Designing a minibinder for a DUF4352 domain-containing protein

The target is a DUF4352 domain-containing protein from Micromonosporaceae.

Target sequence: MTLTENILGSKTVVVVTLTNVKYGVKSGNQYIKPAKGQFITADVTAEVREGKYSINSAMFKLVAADGTAYDTTTMLDRQDISGSDLTVGQKTNGTIVFDAGTGAQTGGKIALKSWLAEGDAGYWTL

Starting binder sequence: RDIDVFRLGPNTLLVITTYDDGSIEILEYTIVRRSPDGLTLWLSAINEDGEIVDGIIEISADNNN

Every structure and every change in binding described here is a computed prediction, and none has been confirmed by measurement.

We begin with the starting binder as the reference and try Leu43→Pro. Leu43 sits in the binder's fourth strand and rests against the target's Leu8. The substitution is predicted to make binding far worse, and the variant finds no convincing position on the target. Proline lacks a backbone NH and fits poorly in a strand, so it probably disturbs the binder's sheet as well as the contact with Leu8.

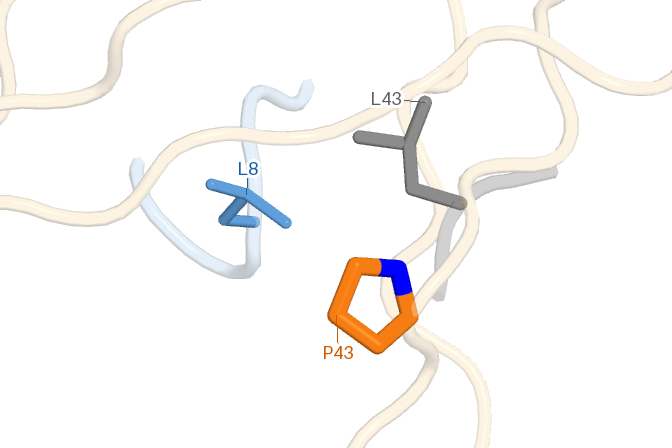
Leu43→Pro laid onto the reference pose beside target Leu8, with the old side chain gray, the new one orange and target residues blue. Throughout, dashed lines are the polar contacts of just the one model drawn; only those that persist from model to model count as bonds in the text.

Next is Asp62→Glu, in the binder's tail, where Asp62 forms a backbone hydrogen bond with the target's Thr2. This substitution leaves predicted binding about where it was. Glutamate keeps the same bond, which suggests that a slightly longer acidic side chain makes little difference here.

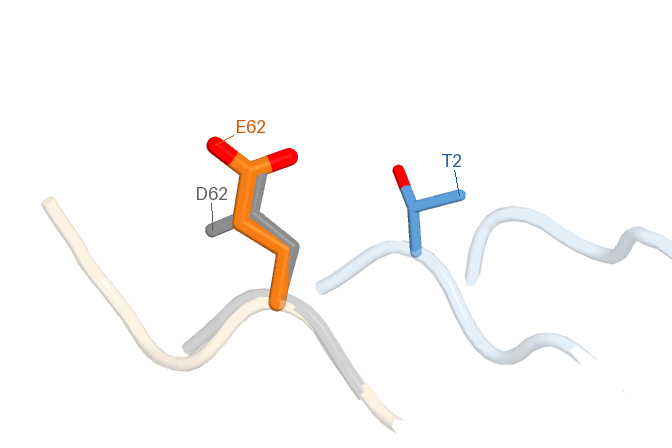
Asp62→Glu beside target Thr2.

Now we examine Ile59→Glu. Ile59, in the binder's fifth strand, lies against the target's Glu5, Ser114 and Ala117. Modelled binding is essentially unaffected. The glutamate touches Glu5, Ser114 and Ala121 and hydrogen bonds to Ser114, but it also brings a negative charge close to that of Glu5. Elsewhere, binder Leu41 reaches Ala117 while binder Leu39 lets go of Ala121. These gains and losses may simply cancel.

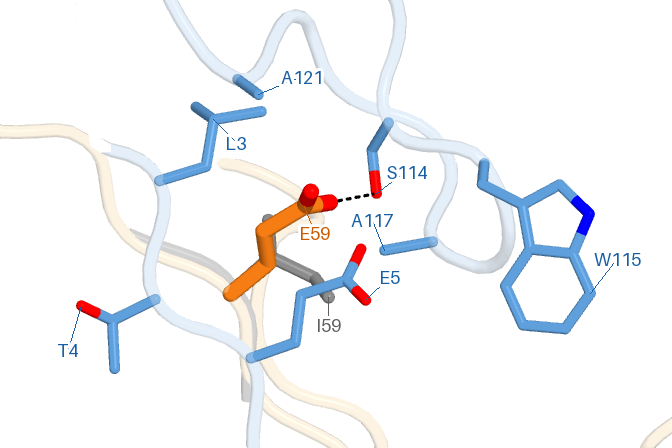
Ile59→Glu among target residues including Glu5, Ser114, Ala117 and Ala121.

One position back comes Glu58→His. Binder Glu58 pairs backbone to backbone with the target's Asn6 and makes a further hydrogen bond to it. With this substitution, the complex is expected to form about as readily. Histidine keeps the backbone pairing and loses the extra bond, while binder Asp62 gains a hydrogen bond to target Thr2 and binder Asn63 meets target Met1. The pairing seems to matter more than the side chain.

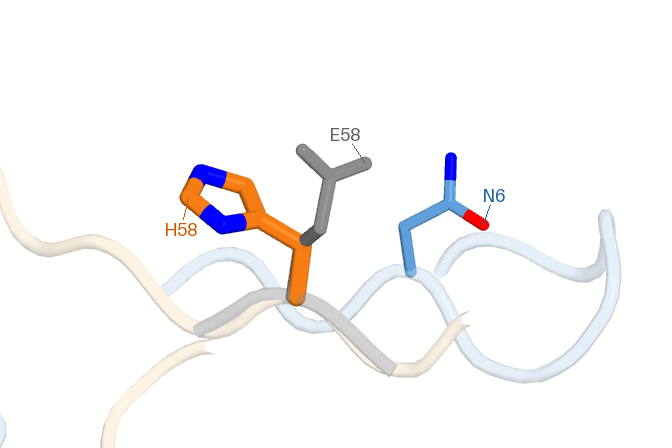
Glu58→His beside target Asn6.

We move to the binder's first strand for Asp4→Asn. Asp4 forms a salt bridge with the target's Lys52, but also lies near the target's negatively charged Asp85. Predicted affinity for the variant stays about the same. The neutral asparagine only grazes Lys52, so it has probably given up an attraction and a repulsion together.

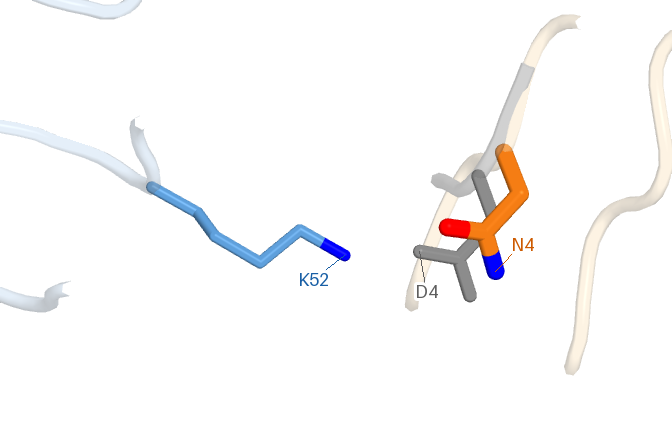
Asp4→Asn beside target Lys52.

Back in the binder's tail, we try Asn63→Leu. Asn63 hydrogen bonds to the backbone of the target's Tyr123. The binder is predicted to bind much as before. Leucine exchanges that bond for packing against the target's Met1, Gly122 and Tyr123. Binder Gly38 also gains a backbone bond to target Gly119, and binder Leu39 loses Ala121. It looks like an even trade of polar for nonpolar contact.

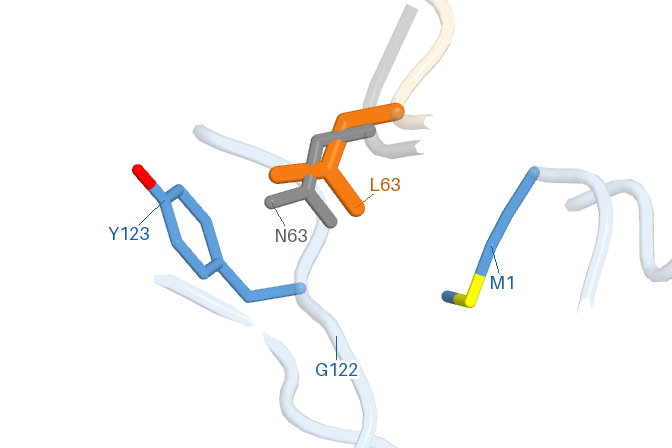
Asn63→Leu with target Met1, Gly122 and Tyr123.

The next trial is Gly38→Pro, in a binder loop whose glycine makes a backbone hydrogen bond with the target's Glu118. This leaves computed binding roughly as it is. Proline has no lasting contact with the target, and the interface shifts: binder Ile3 reaches target Leu8, Val5 moves from the target's Leu116 to Trp115, Leu39 moves from its Gly119 to Glu118, and Asp4 draws away from its Asp85. The rearrangement may make up for the lost bond.

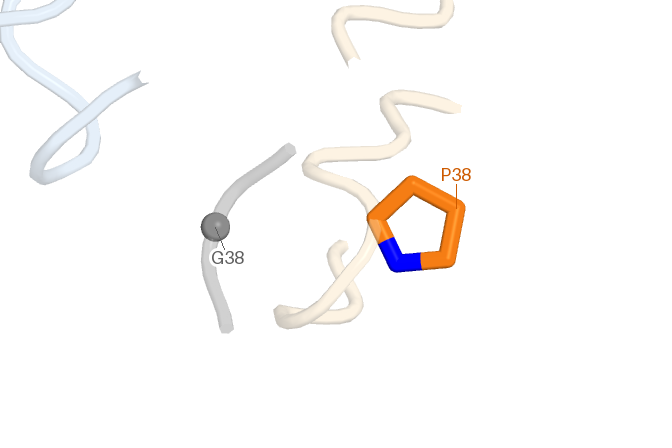
Gly38→Pro with the reference binder laid onto the variant's pose, and no target residue near enough to draw.

We return to the tail with Asp62→Asn, at the binder residue that pairs with the backbone of target Thr2. Predicted binding is little affected. Asparagine preserves the pairing and has nearly the shape of aspartate, so the negative charge appears dispensable. The starting binder is still our reference.

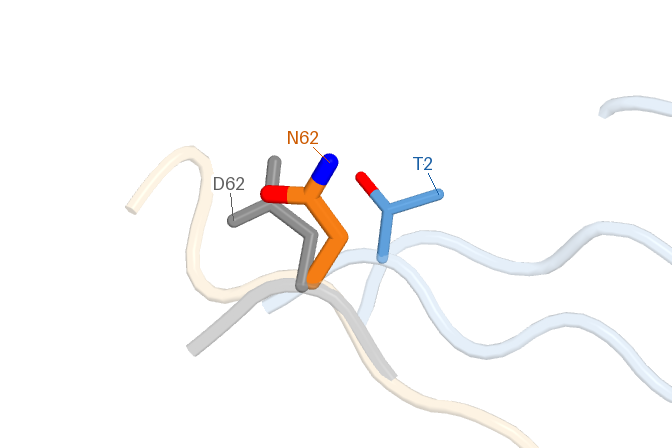
Asp62→Asn beside target Thr2.

Now consider Gly38→Leu, again replacing the binder's loop glycine that bonds to the backbone of target Glu118. With this substitution, the complex is expected to form more readily. Leucine lies against Glu118, the backbone bond is now made with the target's Gly119, and binder Leu41 comes to rest on target Ala117. The likely reason is that leucine adds nonpolar surface against this target loop while keeping a backbone bond, whereas proline did neither. We carry Leu38 forward, and this variant becomes the reference.

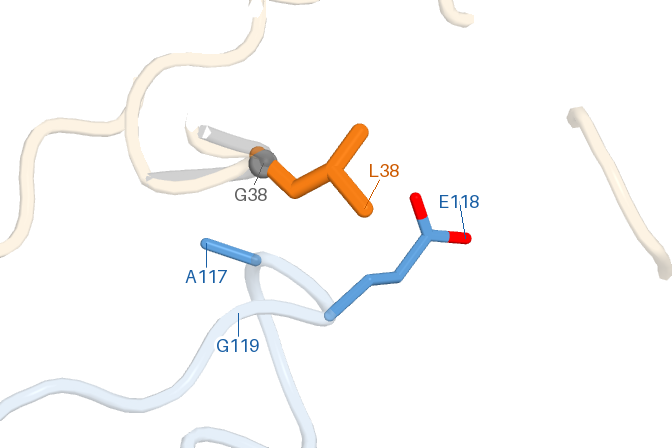
Gly38→Leu with target Ala117, Glu118 and Gly119.

On that reference we try Asp62→Ala, where the binder's aspartate has its backbone bond to target Thr2. Predicted affinity drops sharply, and no reliable bound arrangement emerges. Alanine could make the same backbone bond, so the contacts don't explain this. Since glutamate and asparagine were tolerated on the starting binder, a polar side chain may help the tail hold its shape.

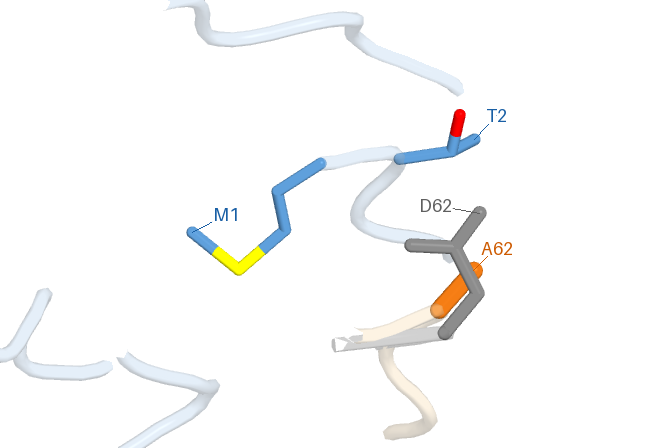
Asp62→Ala near target Met1 and Thr2.

Next door is Asn63→Trp. In the current reference, binder Asn63 touches the target's Tyr123 and hydrogen bonds to its backbone. The substitution is predicted to make binding much worse, with no dependable placement on the target. Leucine gave up the same hydrogen bond harmlessly, though on the starting binder, so the bulk of tryptophan is the more plausible cause.

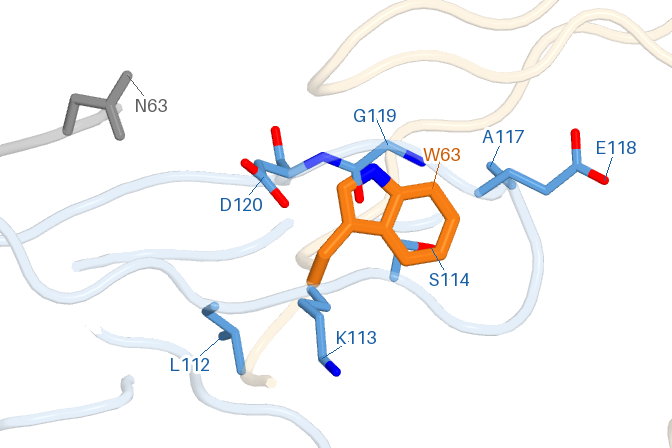
Asn63→Trp laid onto the reference pose, with target residues including Leu112, Ser114, Ala117 and Asp120.

We turn to the binder's third strand for Tyr29→Glu. Tyr29 is another residue that sits against the target's Leu8. This substitution greatly weakens predicted binding, and the variant has no well-defined bound position. An aromatic ring covers a leucine well, whereas a carboxylate prefers water, so the charge probably spoils a hydrophobic patch.

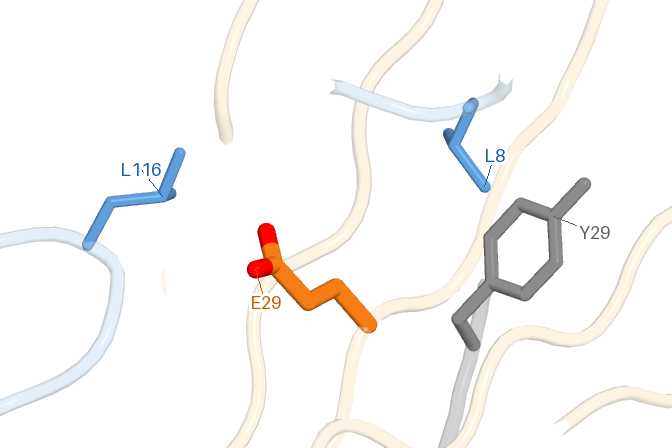
Tyr29→Glu laid onto the reference pose, near target Leu8 and Leu116.

Here we examine Leu43→Trp, revisiting the fourth-strand leucine that the binder sets against target Leu8. Modelled binding is severely diminished, and the binder cannot be placed on the target with confidence. Tryptophan is hydrophobic and suits a strand, but it may be too large for this space. Taken with proline, it suggests that the position needs both a regular backbone and a side chain of fitting size.

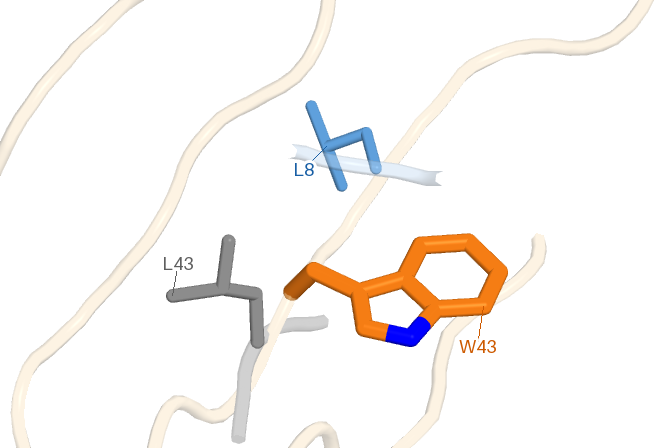
Leu43→Trp laid onto the reference pose beside target Leu8.

Asp62→Asn now comes up again, this time with Leu38 present and binder Asp62 still paired with target Thr2. The complex is expected to form about as readily as the reference does. The pairing survives, and binder Leu38 gains a backbone bond with target Glu118. Meanwhile binder Ile3, Arg7 and Leu41 lose their packing on the target's Ser10, Glu118 and Ala117, respectively. Asparagine therefore passes where alanine did not on the same reference, which points to polarity or size rather than charge.

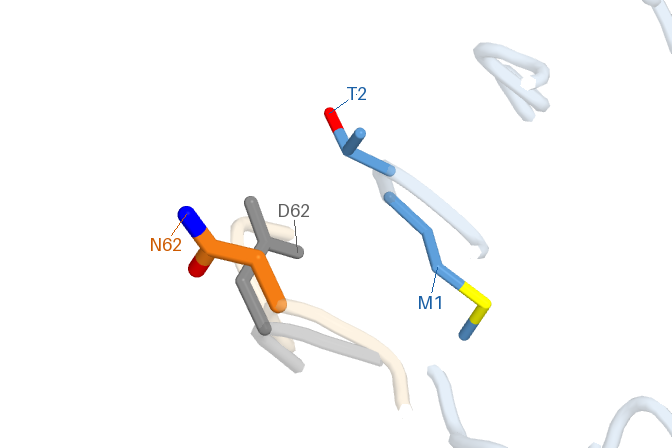
Asp62→Asn in the Leu38 binder, near target Met1 and Thr2.

Then we have Leu41→Ala, in the binder's fourth strand, where Leu41 touches the target's Ala117. Predicted affinity goes down. Alanine keeps no consistent hold on the target, and binder Val5 and Leu39 lose the target's Leu116 and Ala121 as well. The Ala117 contact came and went in earlier trials with little effect, so leucine's larger role may be to support the neighbors that face this target loop.

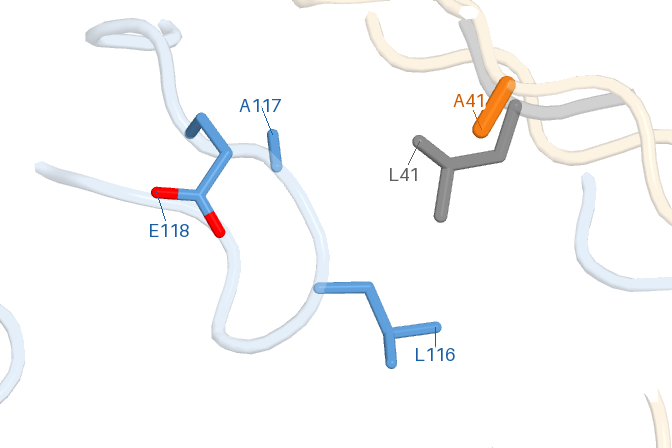
Leu41→Ala with target Leu116, Ala117 and Glu118.

In the binder's second strand we try Val15→Ala. Val15 is also in contact with the target's Leu8. The substitution is predicted to make the binder bind better. Alanine only brushes Leu8, but binder Ile3 shifts from the target's Ser10 onto Leu8, while binder Leu39 loses Ala121. The smaller side chain may let Leu8 settle more comfortably. That is tentative, since Ile3 also reached Leu8 in the Gly38→Pro variant without a net gain. Ala15 is kept.

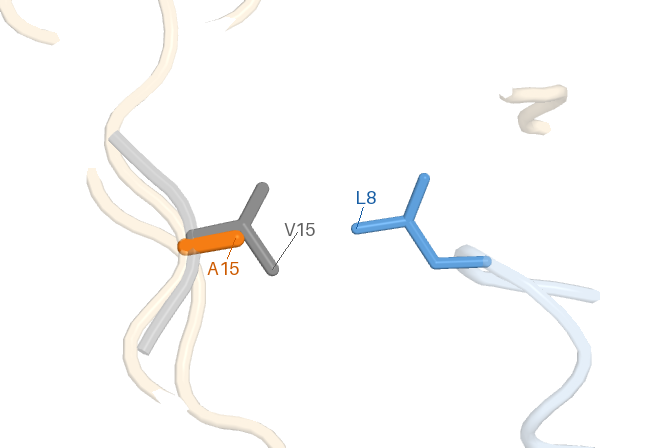
Val15→Ala beside target Leu8.

The best design overall thus carries Val15→Ala + Gly38→Leu. Its interface is modelled with confidence, and it is predicted to bind far better than the starting binder.

Final binder sequence: RDIDVFRLGPNTLLAITTYDDGSIEILEYTIVRRSPDLLTLWLSAINEDGEIVDGIIEISADNNN

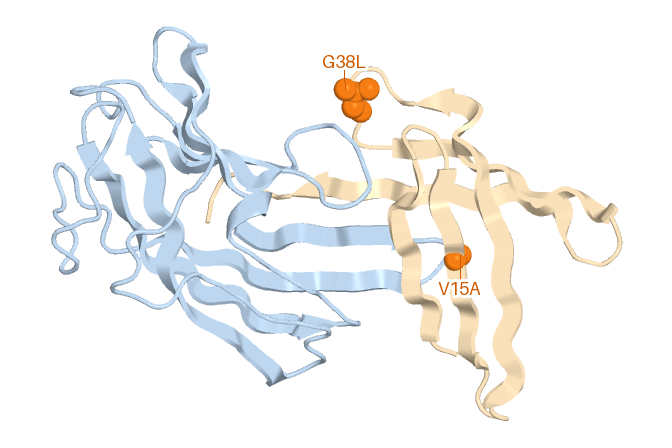
The final complex, with the target pale blue, the binder pale orange and the side chains of Ala15 and Leu38 as orange spheres.

So what does this target want? The predictions favor a binder that pairs along its first residues, with the backbones of binder Ile56, Glu58, Ser60 and Asp62 bonded to target Leu8, Asn6, Thr4 and Thr2. There is some freedom in the side chains at binder positions 58 and 59. Position 62 does best with a polar residue rather than alanine, and position 63 accepts asparagine or leucine but not tryptophan.

Around target Leu8, the predictions favor a well-fitted hydrophobic setting, with binder Ile3 and Tyr29 against it, a small residue at 15, and leucine retained at 43, even though that leucine's direct contact is not evident in the final model. Avoid an acid at 29, and proline or tryptophan at 43.

At the target loop from Leu116 to Gly119, they favor leucines at binder positions 38 and 41, and argue against trimming 41 to alanine. Binder Arg7 and Arg34 form salt bridges with target Glu118, and binder Asp2 and Asp4 with target Lys52. Of these only Asp4 was varied, and its charge appears optional. Throughout, the predictions favor keeping the backbone pairing and matching each side chain to the room available.